# Substitutions in a minibinder against a phasin

The target is a phasin protein from Erythrobacteraceae.

Target sequence: MDIPTPRFTKPAGQEPRDTSSKLSRQWTAVQDAGQAVAMMAGLAPEKPNSKIRNFPALIKDVEGWRLELAKSHITDMAAMMQPGVAALLAVNARGQDATAAALTLWREYHATREAVLALLPESGKMGPPRSA

Starting binder sequence: QRRRRLSRSEFFRELKKGVEKRIEESDNPAEVLIAGIVIYRYFRTGEPLEEVLKTFGVDEDLVPLIREILREFQ

Structure prediction before any mutation:
Amino acid sequence: MDIPTPRFTKPAGQEPRDTSSKLSRQWTAVQDAGQAVAMMAGLAPEKPNSKIRNFPALIKDVEGWRLELAKSHITDMAAMMQPGVAALLAVNARGQDATAAALTLWREYHATREAVLALLPESGKMGPPRSA
Amino acid sequence: QRRRRLSRSEFFRELKKGVEKRIEESDNPAEVLIAGIVIYRYFRTGEPLEEVLKTFGVDEDLVPLIREILREFQ
Repeated sequence: MDIPTPRFTKPAGQEPRDTSSKLSRQWTAVQDAGQAVAMMAGLAPEKPNSKIRNFPALIKDVEGWRLELAKSHITDMAAMMQPGVAALLAVNARGQDATAAALTLWREYHATREAVLALLPESGKMGPPRSA
Repeated sequence: QRRRRLSRSEFFRELKKGVEKRIEESDNPAEVLIAGIVIYRYFRTGEPLEEVLKTFGVDEDLVPLIREILREFQ
């Protein structure tokens, strides 16, 4: 062990009303940052992934340890992406090559994103499409 | 490595602040960012630091910076 903190944030007994909307906003911000990072890394645009787009609806069907793990992944990545994007922009503003740093950040973002997507149900199983 | 007790959210908040400050002060902010990402993964996964470095293909020249930043969390 070795893990420096016993930081498993335990819900304060209950936060159901706000959890999915806050998480969805963080998710969206992380994906927007990931797209910016991918561009700075010189990566080709990804094809749309329905699970990424449908996260707000899909996360509502996730409970228990999967929900807590998804929250942990998204919260941690959001905390890293904000300074990460700012740092890449600063590298570019100095006329320096940000490609290696951007690719490093993108790899961590991508791994985390895929771990979260693996916790979600298949998008084809979420029932009738929303009216919007 | 034994790490001082911080909650997960406290740790990443402090890591973010440390990275942002060093980026402002550094002649090579790309290296500071890479170091921050290595540390982020190290604490998130619990993998030995050497394995994390191999995962990202990080130049050994960056190890002193990574260790310097890590010391702030001990």

Every structure and binding outcome described here is a computational prediction, and none has been measured.

## Candidate 1: I23Y and Y40R

The starting binder is the first baseline, and since the model cannot place it reliably, its residues have no assignable contacts. Ile23 in its first helix becomes tyrosine, and Tyr40 in its second becomes arginine. The candidate ranks about level with the baseline. Adding an aromatic ring and a positive charge leaves the placement uncertain, and neither substitution is kept.

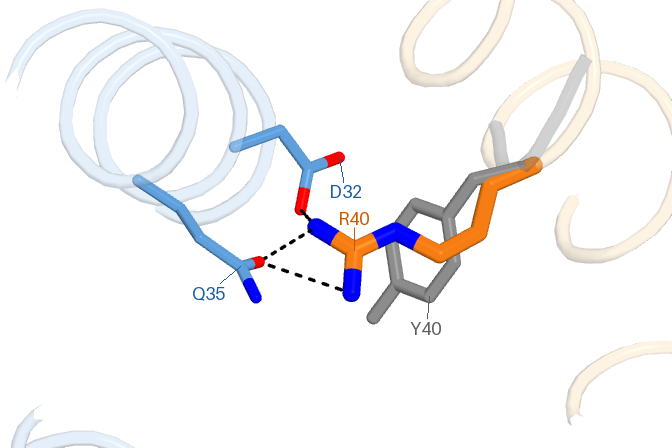
Y40R near target Asp32 and Gln35, with the old binder overlaid on the new pose, the old side chain gray, the new one orange and target residues blue. Only one of the repeated predictions is pictured each time, with dashes for its possible hydrogen bonds; the text goes by what most predictions agree on, which may be fewer bonds.

## Candidate 2: R4I and L6K

In the binder's N-terminal loop, Arg4 becomes hydrophobic isoleucine and Leu6 becomes charged lysine. The modelled interaction is essentially unchanged. Shifting a positive charge along this loop yields no dependable pose, and the baseline stands.

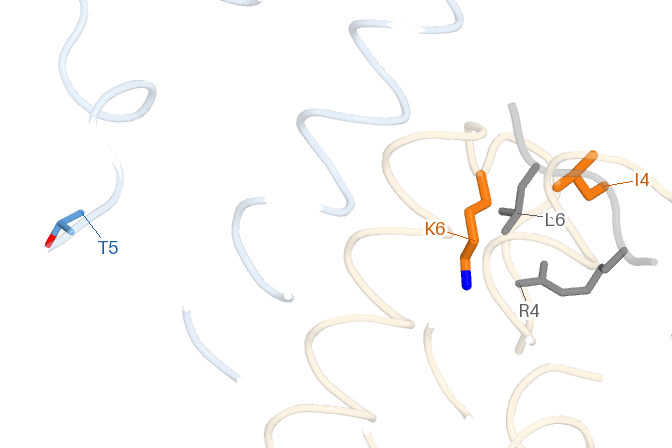
R4I and L6K with target Thr5.

## Candidate 3: P29Y and Y40H

Both substitutions fall in the binder's second helix, where Pro29 gives way to bulky tyrosine and Tyr40 to the smaller histidine. By the model, this candidate is less likely to bind, and it is dropped. No reliable contacts are available to explain the decline or assign it to either change.

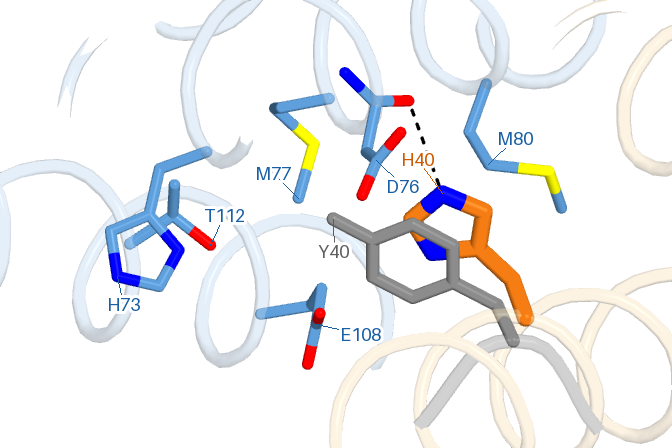
Y40H with target residues including Asp76, Met80 and Glu108.

## Candidate 4: R4L and P29V

Leucine removes the charge of binder Arg4, while valine replaces the rigid ring of Pro29. The ranking hardly moves. The extra hydrophobic surface does not settle the binder on the target, so the baseline is retained.

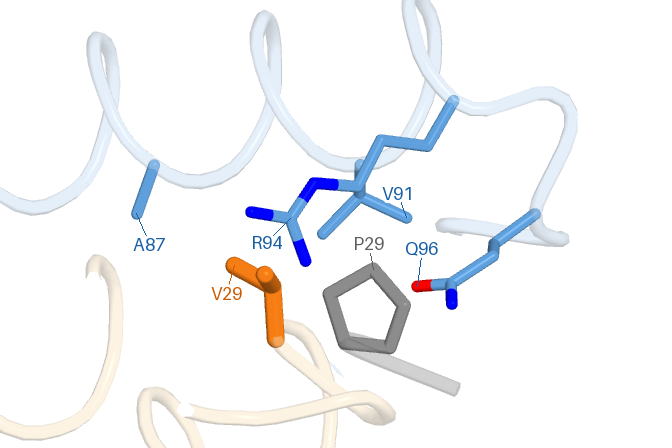
P29V with target Ala87, Val91, Arg94 and Gln96.

## Candidate 5: I37P

Ile37, midway along the binder's second helix, becomes proline. The modelled interaction gets weaker, and the substitution is discarded. The pose remains uncertain, but proline cannot donate a backbone hydrogen bond and may well distort the helix.

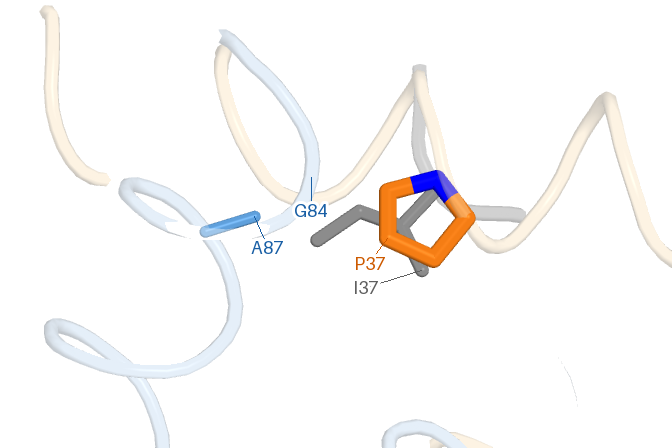
I37P near target Gly84 and Ala87, with the old binder overlaid on the new pose.

## Candidate 6: E24A

Alanine replaces Glu24 in the binder's first helix, removing a negative charge. This candidate ranks much like the baseline and is not adopted. Alanine suits a helix, but that is not enough to produce a defined interface.

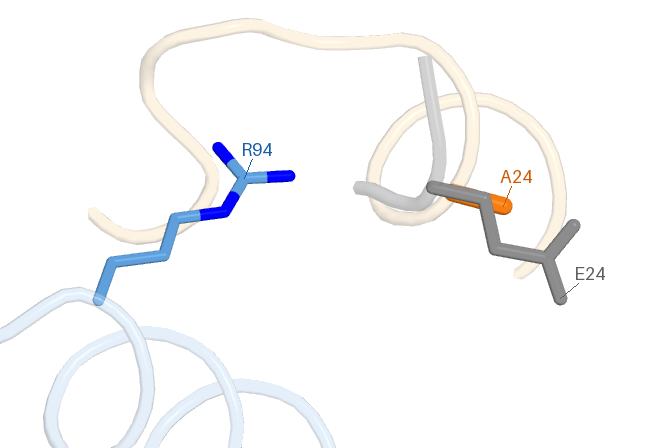
E24A with target Arg94.

## Candidate 7: P29T

Binder Pro29 now becomes threonine, which is small and polar. The candidate ranks lower, so proline stays. Valine, of similar shape, was tolerated alongside R4L, which hints that the hydroxyl is unwelcome, though no trustworthy pose supports that inference.

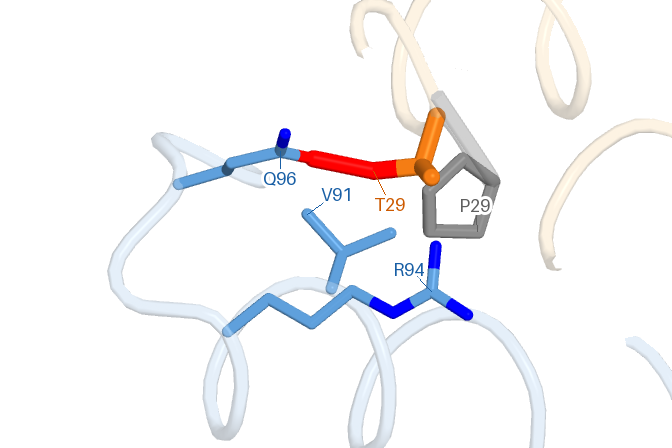
P29T with target Val91, Arg94 and Gln96.

## Candidate 8: I23M

Binder Ile23, still without an assignable partner, becomes methionine. The modelled interaction gets much stronger, and this candidate becomes the baseline.

The binder now has a well-defined pose. Met23 rests against target Ala87 and makes a backbone hydrogen bond to target Arg94. Its unbranched, flexible side chain probably fits the surface around that small alanine better than β-branched isoleucine does. Tyrosine, which brought no gain when paired with Y40R, may be too rigid.

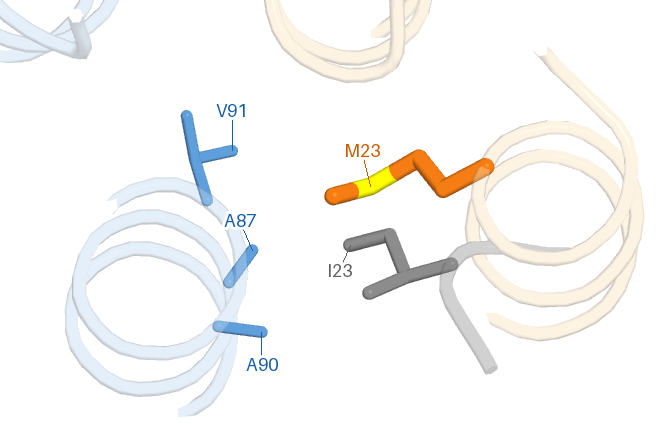
I23M with target Ala87, Ala90 and Val91.

## Candidate 9: Y40H

Histidine replaces binder Tyr40, which hydrogen-bonds to the backbone of target Asp76 and lies against Asp76, Met80 and Glu108. The model rates binding as less likely, and tyrosine is retained.

His40 touches only Met80. Elsewhere, binder Arg8 loses its hydrogen bond to target Ser72, and binder Phe12 leaves target Asp76 and Ala79. The shorter ring apparently fails to replace tyrosine's contacts on this baseline, and the neighbouring interface loosens.

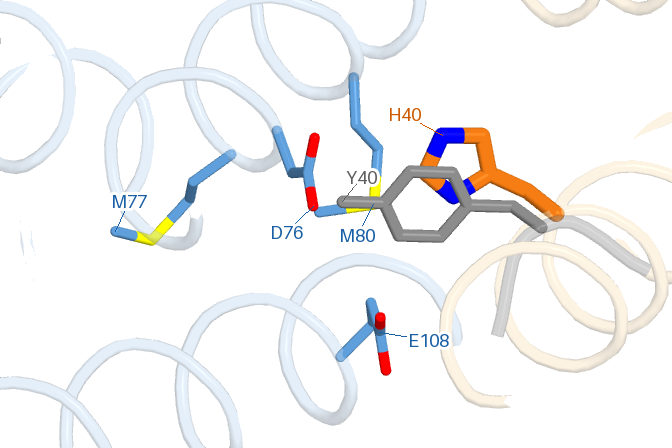
Y40H with target Asp76, Met77, Met80 and Glu108.

## Candidate 10: F12Y

Phe12, in the binder's first helix, sits against target Asp76 and Ala79; tyrosine adds a hydroxyl to its ring. The candidate ranks higher and takes over as the baseline.

Tyr12 preserves both contacts and adds a hydrogen bond to Asp76. Giving that carboxylate a donor without sacrificing ring packing is the likely benefit, and it seems to outweigh losing the bond from binder Arg8 to target Ser72.

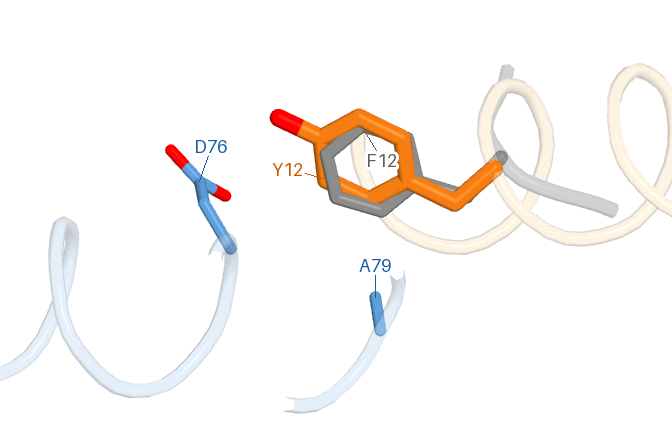
F12Y with target Asp76 and Ala79.

## Candidate 11: E24R and L33V

Binder Glu24, which only grazes target Arg94, becomes arginine. Leu33, in the binder's second helix and in contact with target Ala87, Leu88 and Ala101, shrinks to valine. The modelled interaction strengthens, and both substitutions enter the baseline.

Arg24 remains at the fringe of Arg94. Val33 keeps the two alanines but gives up Leu88, and binder Arg8 regains its bond to target Ser72. A smaller side chain might let the helix seat more comfortably, but the contacts do not clearly explain the gain, and neither substitution can be credited alone.

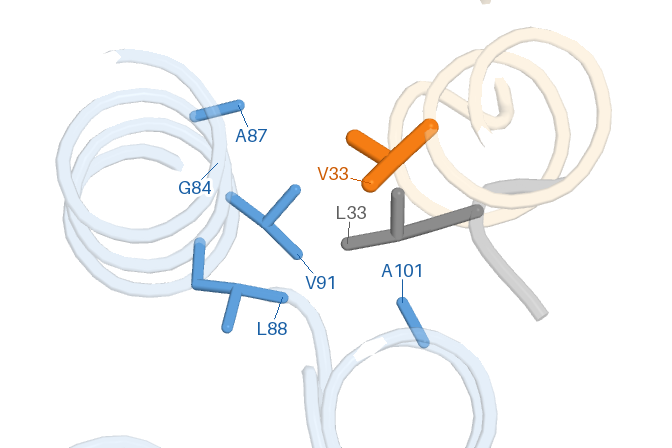
L33V with target residues including Ala87, Leu88 and Ala101.

## Candidate 12: I34V and R44G

Valine shortens binder Ile34, which touches target Ala100, Ala101 and Thr104. Glycine replaces binder Arg44, which lies against target Asp76, forms a salt bridge with Glu108 and hydrogen-bonds to Thr112. The candidate ranks far lower and is rejected.

The model can no longer place the binder with confidence. Glycine removes a network of polar contacts and tends to destabilize helices, while valine offers less packing surface. Either or both could be responsible.

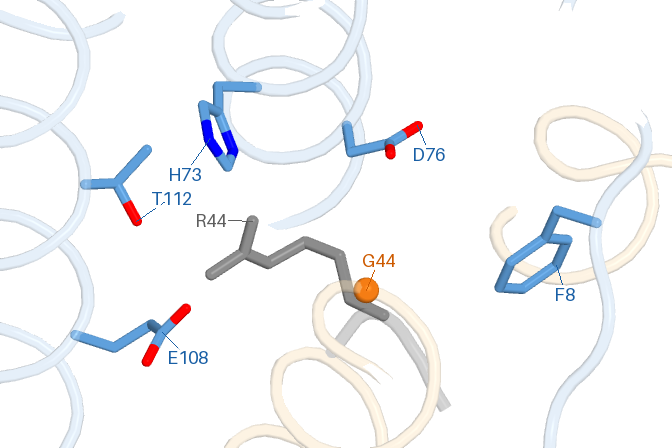
R44G with target residues including Asp76, Glu108 and Thr112.

## Candidate 13: F43I

Isoleucine replaces Phe43, late in the binder's second helix, which contacts Arg7 and Phe8 of the target's N-terminal loop and shares a main-chain hydrogen bond with Arg7. Predicted binding is about the same, so the baseline keeps phenylalanine.

Ile43 loses the Arg7 contacts but meets target Pro6 and Phe8. The loop seems able to accommodate either hydrophobic shape.

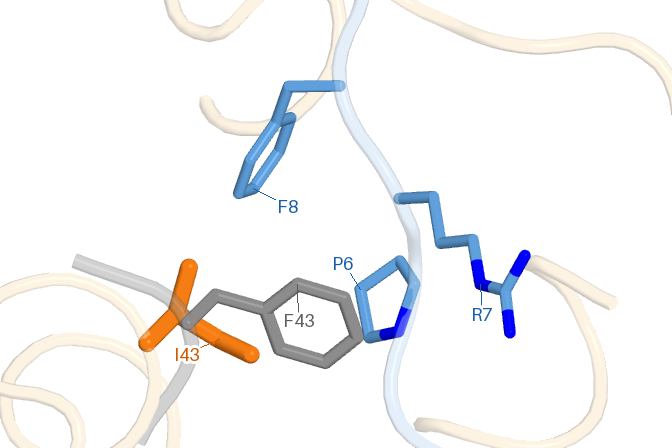
F43I with target Pro6, Arg7 and Phe8.

## Candidate 14: M23E and I37S

Binder Met23, which engages target Ala87 and Arg94, becomes glutamate. Binder Ile37, nestled against target Thr104 and Leu105, becomes serine. By the model, binding is much less likely, and the pair is set aside.

No reliable pose survives. Glutamate would bring a charge to a nonpolar patch, and serine would leave a gap beside Leu105. Lost hydrophobic packing is a plausible cause, although the two effects cannot be separated.

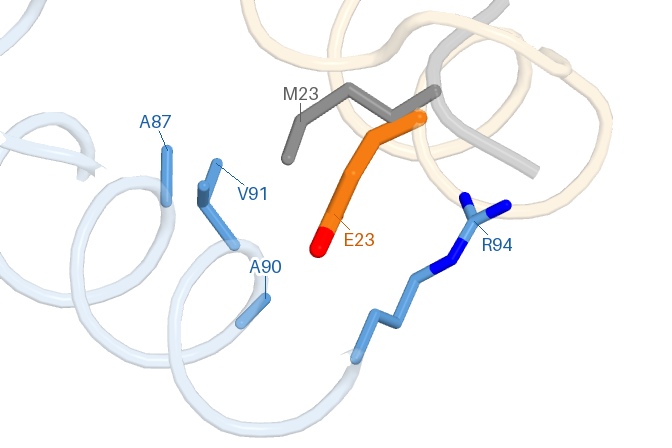
M23E, overlaid on the baseline pose, with target Ala87, Ala90, Val91 and Arg94.

## Candidate 15: R41Y

Tyrosine replaces Arg41 in the binder's second helix, which lies along target Glu108 and forms a salt bridge with it. The modelled interaction weakens sharply, so arginine stays.

The pose again becomes uncertain. A neutral, rigid ring cannot reproduce the charge pairing, and this single substitution suggests that the salt bridge is an important anchor.

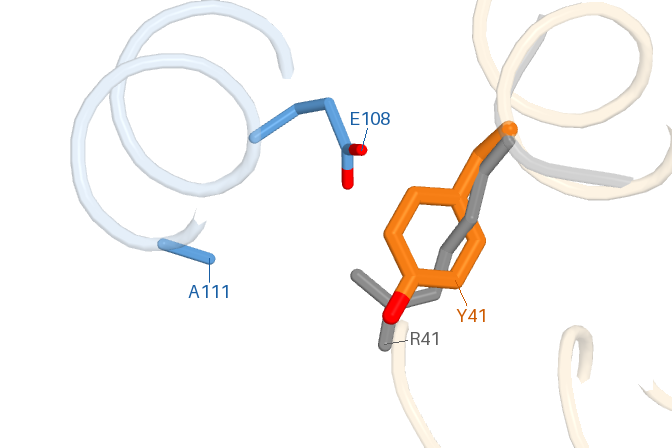
R41Y, overlaid on the baseline pose, with target Glu108 and Ala111.

## Candidate 16: Y40H

Histidine again replaces binder Tyr40, now on a baseline that also carries F12Y, E24R and L33V. The tyrosine still bonds to the backbone of target Asp76 and touches Asp76, Met80 and Glu108. This time the ranking is virtually unchanged, and the baseline stands.

His40 leaves Asp76 but contacts Met80 and Glu108, hydrogen-bonding to the latter. Binder Tyr42 gains contacts with target Ile3 and the backbone of Pro4, while binder Arg5 approaches the like-charged target Arg7. These changes may roughly cancel. Comparison with candidate 9 suggests that a substitution's cost depends on the surrounding sequence.

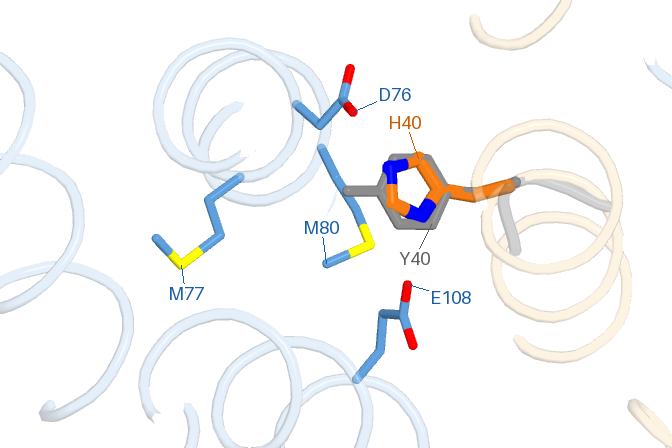
Y40H with target Asp76, Met77, Met80 and Glu108.

## What the predictions favor

The best design is candidate 11, which carries F12Y, I23M, E24R and L33V. It ranks far above the starting binder and has a confidently predicted interface.

Final binder sequence: QRRRRLSRSEFYRELKKGVEKRMRESDNPAEVVIAGIVIYRYFRTGEPLEEVLKTFGVDEDLVPLIREILREFQ

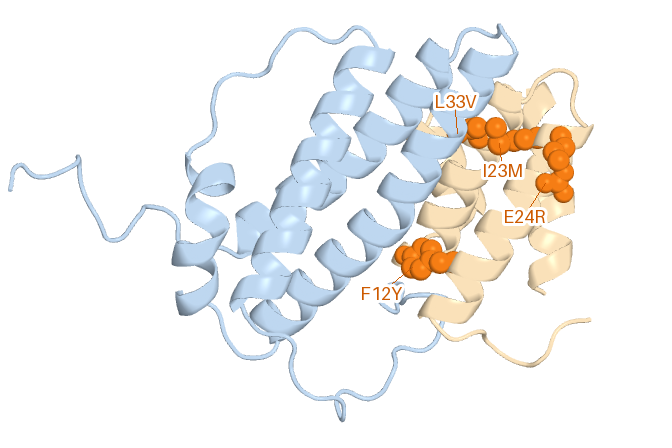
The final complex, with the target pale blue, the binder pale orange and the side chains that differ from the start as orange spheres.

The predictions favor nonpolar side chains against the target's helices: flexible methionine at binder position 23 beside target Ala87, and Val33, Ile34 and Ile37 over the surface formed by target Ala87, Ala100, Ala101, Thr104 and Leu105. Binder Pro29, which meets target Val91, Arg94 and Gln96, is bettered by none of its replacements.

The target's acidic residues call for positive charges and hydrogen-bond donors. Binder Arg41 and Arg44 pair with target Glu108, while binder Arg8, Tyr12 and Tyr40 engage target Asp76. Histidine at position 40 is tolerated only in some contexts. The target's N-terminal loop is held largely through backbone hydrogen bonds and accepts either phenylalanine or isoleucine at binder position 43.

The model disfavors replacing Arg41 with tyrosine and putting proline in the middle of the second helix. On the evidence of paired substitutions, it also disfavors making positions 23 and 37 polar together, or trimming Ile34 while removing the side chain of Arg44.